# Designing a minibinder against a chalcone isomerase family protein

The binder covers a surface with two kinds of chemistry. On one side, strands and a loop present aromatic and aliphatic side chains; on the other, a loop and a helix present arginines among acidic and nonpolar residues. This surface belongs to our target, a chalcone isomerase family protein from Betaproteobacteria.

Target sequence: MKRWRLIPILLALVAGNVLALPDPVRAGRADWREWGSGEMTWFGFALYRATLWVSGQDDGVLREGVPLALALEYRRDIPGERIVRASVDEMRKLGATEAQLQGWEAEMRRVFPDVKKGDVLTGVLLPGQGARFFHQNRLLGDVTDAAFARTFFAIWLDPKTSAPDVRLALLRLKAD

Starting binder, 63 residues: DEELRQKAKEIVANAPDKDFISEIEKLLREAPEDSPLANEIIVIFAAEPSVKSTREALAKLLA

Co-folded model of the target and the binder:
Amino acid sequence: MKRWRLIPILLALVAGNVLALPDPVRAGRADWREWGSGEMTWFGFALYRATLWVSGQDDGVLREGVPLALALEYRRDIPGERIVRASVDEMRKLGATEAQLQGWEAEMRRVFPDVKKGDVLTGVLLPGQGARFFHQNRLLGDVTDAAFARTFFAIWLDPKTSAPDVRLALLRLKAD
Amino acid sequence: DEELRQKAKEIVANAPDKDFISEIEKLLREAPEDSPLANEIIVIFAAEPSVKSTREALAKLLA
Repeated sequence: MKRWRLIPILLALVAGNVLALPDPVRAGRADWREWGSGEMTWFGFALYRATLWVSGQDDGVLREGVPLALALEYRRDIPGERIVRASVDEMRKLGATEAQLQGWEAEMRRVFPDVKKGDVLTGVLLPGQGARFFHQNRLLGDVTDAAFARTFFAIWLDPKTSAPDVRLALLRLKAD
Repeated sequence: DEELRQKAKEIVANAPDKDFISEIEKLLREAPEDSPLANEIIVIFAAEPSVKSTREALAKLLA
């Protein structure tokens, strides 16, 4: 008799709790660790859960020059064009020039997909090089521009972020 | 969703800018949790930088 259905269901539940970071990203480095996580909302309506992953020692200090990964688990369906537009607007608030944004918008439109509720979009900051993006475990592409990568991750991590509570949660910081 | 669409159209057409966000927020809290239209409205508000651009995007969605 067919017993396969019970085994795959159990394994899937266990695997789901372990797969917060894409397999290719984990396979590339043995020292990834979850740093912090927070919920992005608009007036209490959930958009996604963000989790920051860091490479290197966990001595309580988040260092420059180490790879970072930001995994966004979406709580609703969002068209890729809306993700791009929101990213452009946030990067503008953080001081990106219109010339930078024009080029960066084109790169994000090339890379960012439509997402469904439950999908995970992961950005990996490659220090001094750029950003690499994944949808679940599938490589979406690279944006090979170090200024783009710094500014894109600043959307969540900069002190002037539009989402200070998410920043505090991602960085293990306490509210004053 | 047809009742939600009609109410949203009325707010887009008639609400002053100062009330616009709060009127849509109230409407969304009454909507069914799984409403596809409510989801599209939420995503527009989260993505658009101003009341003007939000109103324009909603008008296009609701047409």

All structures and binding outcomes here are computed, with none measured.

Binder helix 2 lies against target W42, F43 and F45. Helix 3 stretches from that aromatic patch to target R76, I78 and R82, and the following loop meets target R82, R85 and D89. Each variant is made from the best design so far, the incumbent, and compared with it.

## 1. E25Y+F45V+P49N

The E25Y+F45V+P49N variant is assessed first, and its predicted binding is on par with that of the starting design. Binder Y25 keeps the glutamate's contact with target F43 and adds target F45. Binder V45 still meets target W42, while N49 only grazes target D89, where proline rested. Elsewhere, binder I21 gains target W42, but binder R29 loses its hydrogen bond to the target F43 backbone and its contact with target F45. These gains and losses may cancel. The start remains the incumbent.

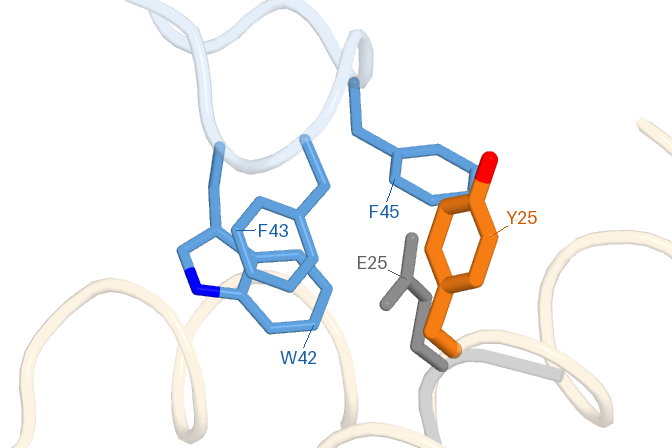
E25Y is shown with target W42, F43 and F45, with the old side chain gray, the new one orange and target residues blue. These views use one predicted model apiece and draw its polar contacts as dashes; only those that persist from model to model count as bonds in the text.

## 2. L28W+E48H

What L28W+E48H does to predicted binding is reduce it sharply. In the incumbent, binder L28 nestles against target W42 and F45, and binder E48 forms salt bridges with target R82 and R85. The variant cannot be placed reliably, so its contacts are unknown. Crowding by tryptophan and loss of the negative charge are both plausible causes, and neither mutation is kept.

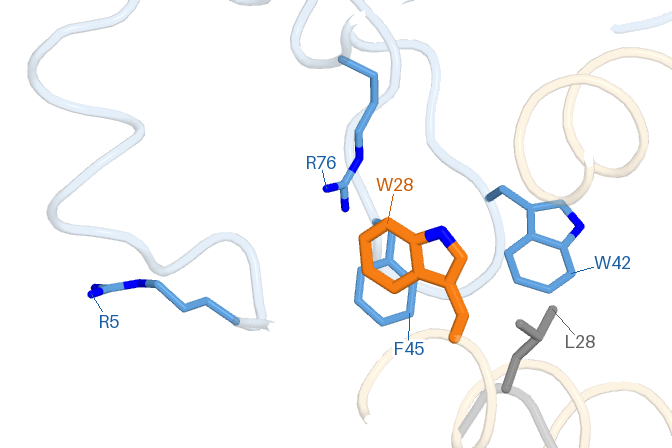
L28W is shown with target R5, W42, F45 and R76.

## 3. E25V

Against the target, the E25V form is predicted to perform better than the incumbent. The glutamate lay against target F43, whereas valine reaches target W42 as well. Because this mutation comes alone, it earns the credit: a compact nonpolar side chain probably suits these rings better than a carboxylate, which is costly to remove from water. E25V is carried forward.

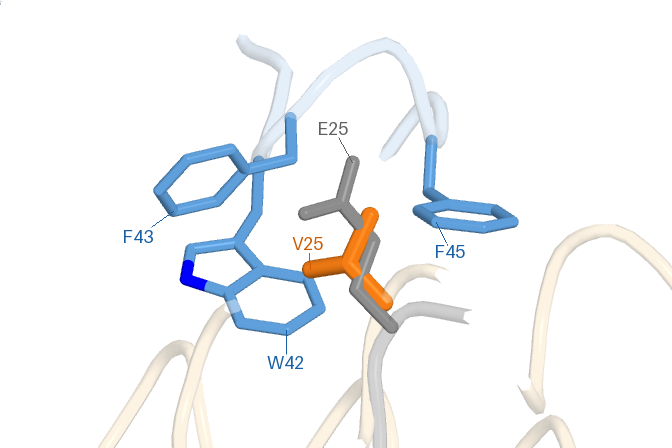
E25V is shown with target W42, F43 and F45.

## 4. A47L+A57E

When A47L+A57E is introduced into the incumbent, computed binding improves. Binder L47 keeps alanine's contact with target R82 and extends to target A86. From helix 4, binder E57 forms a salt bridge with target R82, which alanine hardly reached. Binder A46 also gains target W42, while binder V43 loses target R82. Added packing, charge pairing or both could explain the gain, and both mutations enter the incumbent.

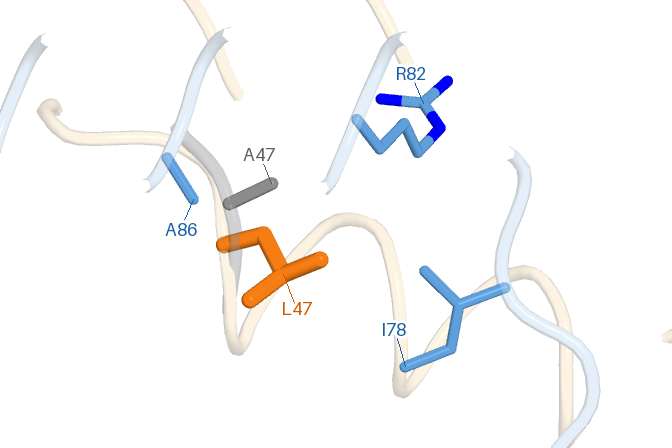
A47L is shown with target I78, R82 and A86.

## 5. R29E+E57W

For R29E+E57W, modelled binding is weaker than that of the incumbent. Binder E29 loses arginine's hydrogen bond to the target F43 backbone and now only brushes target F45. Binder W57 trades the salt bridge for packing against target R82 and R85. A carboxylate may be a poor neighbour for the aromatic patch, or tryptophan may fit awkwardly. The incumbent stays.

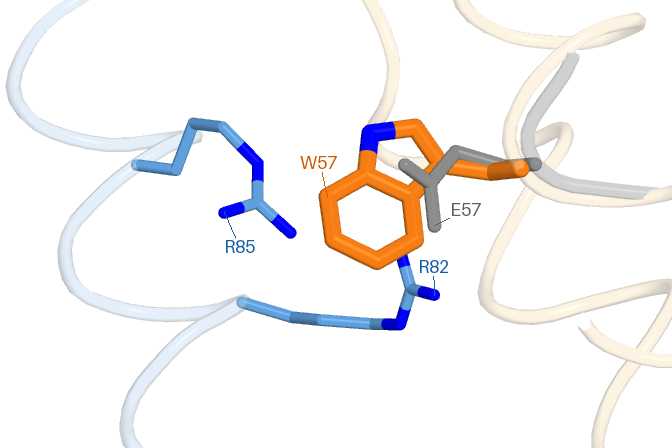
E57W is shown with target R82 and R85.

## 6. R29K+F45A+E57A

The predicted effect of R29K+F45A+E57A is to improve binding over the incumbent. Binder K29 stays against target F45 but lacks the backbone hydrogen bond. Binder A45 still touches target W42, and the restored A57 gives up the salt bridge to target R82.

The contacts do not explain the gain, although alanine might let helix 3 settle more comfortably against target W42. Neither lost polar interaction appears essential. This variant becomes the incumbent.

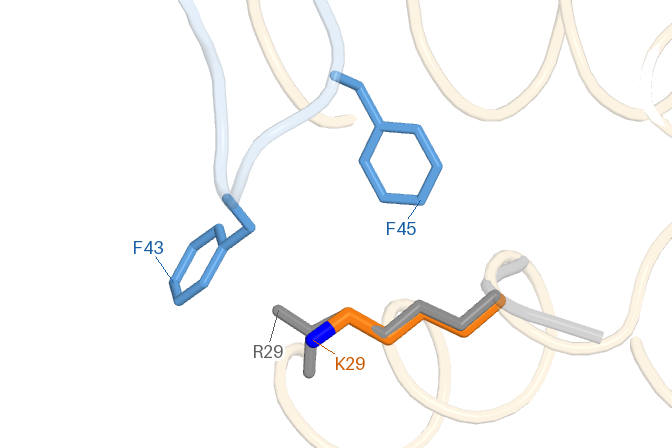
R29K is shown with target F43 and F45.

## 7. R5K+L28A+A59E

The R5K+L28A+A59E form is expected to perform on a par with the incumbent. Binder positions 5 and 59, in helices 1 and 4, make no lasting target contact before or after. Binder A28 keeps target F45 but loses leucine's contact with target W42. A smaller side chain thus seems tolerated at 28, at least in this combination. The incumbent is unchanged.

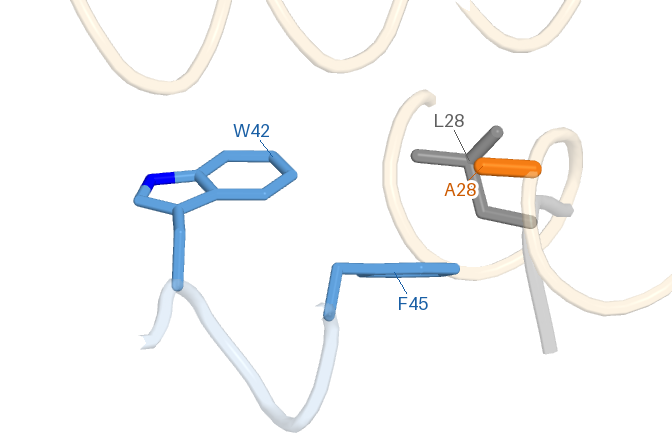
L28A is shown with target W42 and F45.

## 8. A45L+L47H+P49S

When A45L+L47H+P49S is introduced, predicted binding declines steeply. Binder L45 meets target W42 as alanine did, H47 adds target I78 to the existing contacts with target R82 and A86, and S49 largely withdraws from target D89. Contact alone does not guarantee a favorable fit: leucine may crowd its site, or histidine may bury polar atoms without partners. The causes cannot be separated, and the variant is dropped.

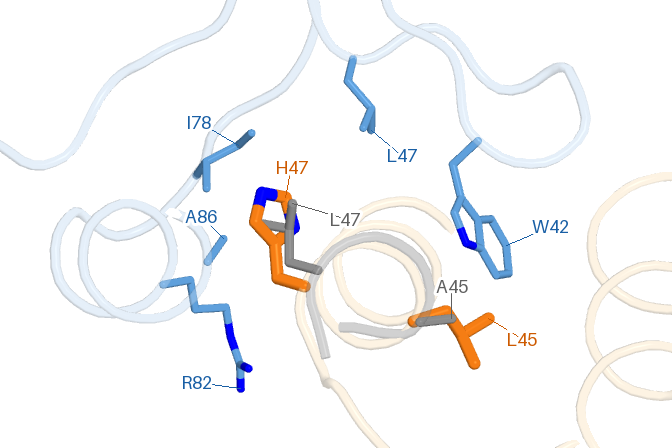
L47H and A45L are shown with target W42, L47, I78, R82 and A86.

## 9. A45R+E48K

With A45R+E48K, computed binding is far weaker than that of the incumbent. Binder R45 retains the contact with target W42 but brings a charge to a nonpolar site. At binder position 48, the salt bridges to target R82 and R85 disappear, and lysine sits near the positive charge of R85. Repulsion probably contributes, though its share is unknown. Neither mutation is kept.

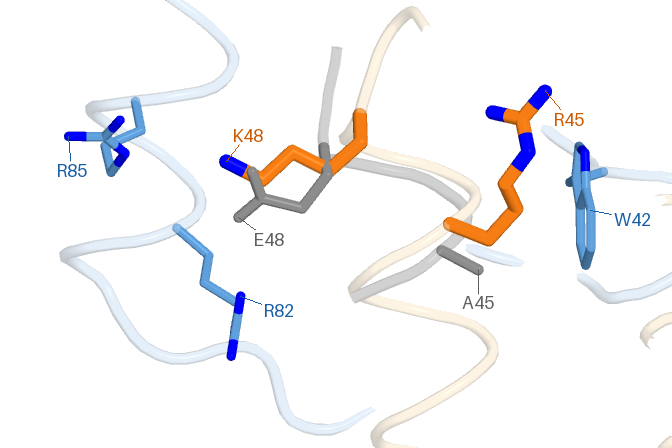
E48K and A45R are shown with target W42, R82 and R85.

## 10. I42W

What I42W does to modelled binding is reduce it. The binder's isoleucine lies against target F45 and R76, and tryptophan adds target W42 and L47. Its neighbours pay a price, however: binder N39 loses packing with target R76, binder I44 loses target R82, and binder V43 shifts from target I78 to R82. The large ring seems to disturb the seating of helix 3, and isoleucine stays.

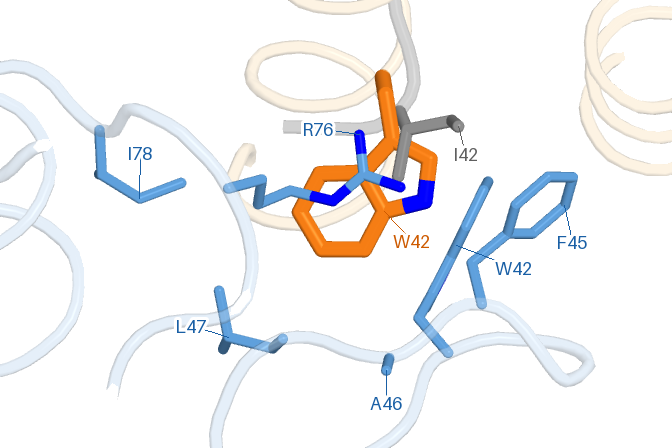
I42W is shown with target W42, F45, A46, L47, R76 and I78.

## 11. A45L+A46I

Against the target, the A45L+A46I form is predicted to perform far worse than the incumbent. Both positions keep their partners, target W42 for binder 45 and target W42 and L47 for binder 46, while binder K29 gains a hydrogen bond to the target F43 backbone. These contacts leave the loss unexplained. Enlarging adjacent alanines may overfill a close approach between helix and strand. Both alanines remain.

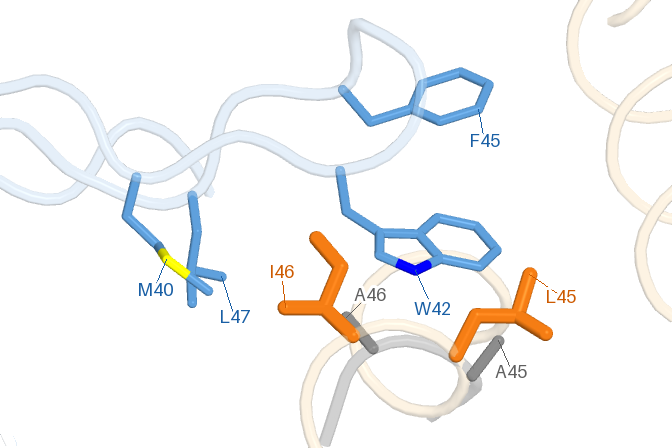
A46I and A45L are shown with target M40, W42, F45 and L47.

## 12. N39W+A45Y

When N39W+A45Y is introduced, computed binding falls sharply. In the incumbent, binder N39 lies against target R76 and hydrogen bonds to it, while binder A45 touches target W42. No trustworthy bound arrangement emerges for the variant, so we can only suspect the missing amide or the added aromatic bulk. The incumbent stands.

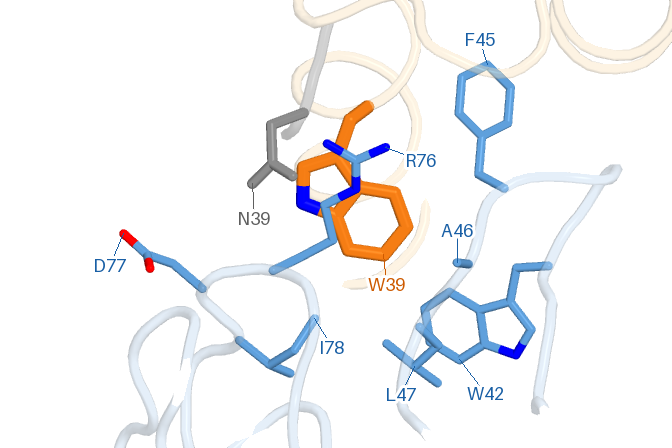
N39W is shown with target W42, F45, A46, L47, R76, D77 and I78.

## 13. V25L+N39W+A45V

For V25L+N39W+A45V, predicted binding is far weaker than that of the incumbent. Its placement is too uncertain to tell whether binder 25 and 45 still meet the aromatic patch, or binder 39 still meets target R76. Valine at 45 was tolerated in variant 1, while N39W also appears in variant 12. Suspicion therefore falls on N39W, though it is not isolated. Nothing is carried forward.

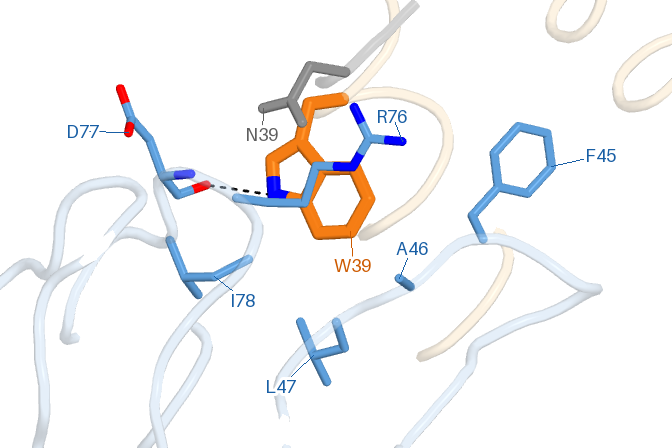
N39W is shown with target F45, A46, L47, R76, D77 and I78.

## 14. F20L+E23K

What F20L+E23K does to predicted binding is essentially nothing. Both positions belong to binder helix 2, but neither the old nor the new side chains engage the target persistently. This probably explains why even a charge reversal passes unnoticed. The incumbent is retained.

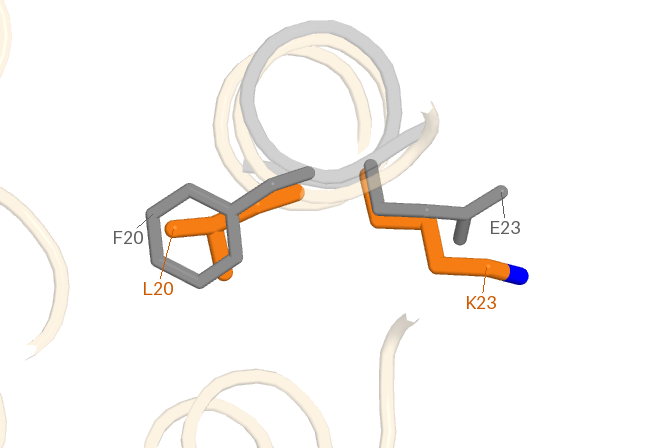
F20L and E23K are shown, with no target residue close enough to draw.

## 15. I42Q+E48K

The I42Q+E48K form is expected to perform far worse than the incumbent. Binder Q42 keeps isoleucine's contacts with target F45 and R76 and adds a hydrogen bond to R76, but binder N39 loses its own hold on that arginine. Binder K48 forfeits the salt bridges and finds no stable partner. As in variant 9, reversing this charge accompanies a large loss, although glutamine may contribute by displacing N39. Neither mutation is kept.

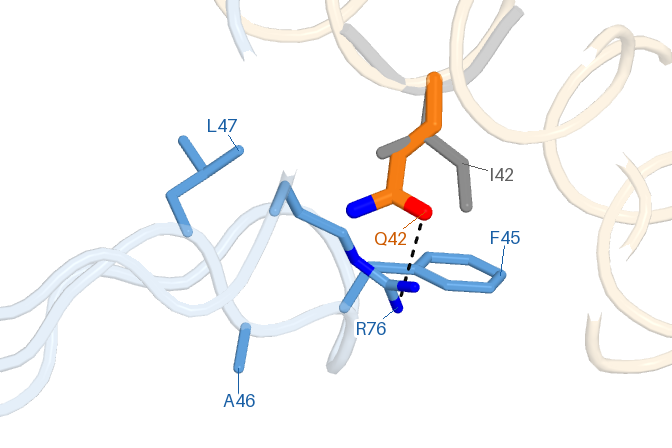
I42Q is shown with target F45, A46, L47 and R76.

## 16. I24Y+L28R

When I24Y+L28R is introduced, modelled binding declines greatly. Binder Y24 loses isoleucine's faint contact with target W42. Binder R28 keeps target F45, loses target W42 and brings a positive charge near target R76. Since alanine at 28 gave up W42 without evident cost, repulsion or bulk is a likelier cause than lost packing, and the tyrosine may also matter. The incumbent stays.

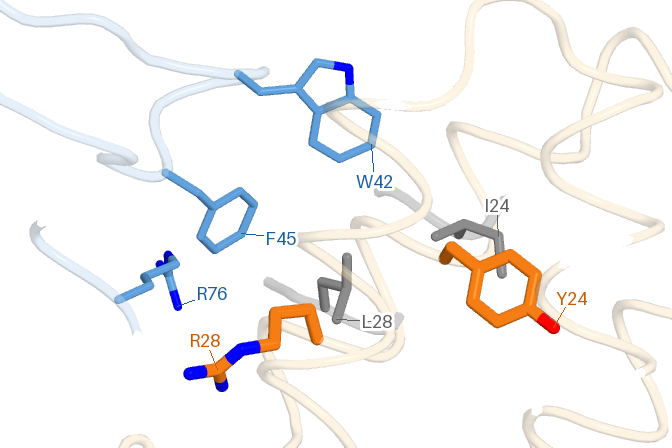
L28R and I24Y are shown with target W42, F45 and R76.

## What this target wants from a binder

The best design is variant 6, which differs from the start by E25V+R29K+F45A+A47L and is predicted to bind far better.

Final sequence: DEELRQKAKEIVANAPDKDFISEIVKLLKEAPEDSPLANEIIVIAALEPSVKSTREALAKLLA

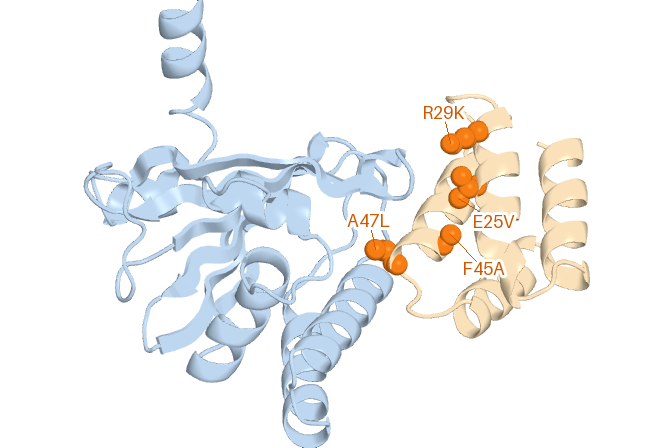
The final complex is shown with the target pale blue, the binder pale orange and the side chains that differ from the start as orange spheres.

Against the target's aromatic patch, the predictions favor nonpolar side chains of modest size. Binder I21, V25, L28 and I42 cover it, assisted by K29, and valine at 25 is the only improvement isolated as a single mutation. Alanines at binder 45 and 46 appear to suit the approach to target W42, although position 45 accommodates phenylalanine or valine in earlier designs.

Along the target's arginines, the predictions favor keeping binder N39 as a hydrogen bond partner for target R76 and binder E48 as an acidic partner for target R82 and R85. Binder V43, I44, L47 and P49 supply the surrounding packing, while a salt bridge from binder 57 is dispensable.

The predictions disfavor tryptophan at binder 42. With less certainty, because the mutations came in combinations, they also disfavor positive charge at 28 or 48, tryptophan at 28 or 39, and enlarging 45 and 46 together. Overall, they favor side chains that match the available space and local charge over those that simply touch more of the target.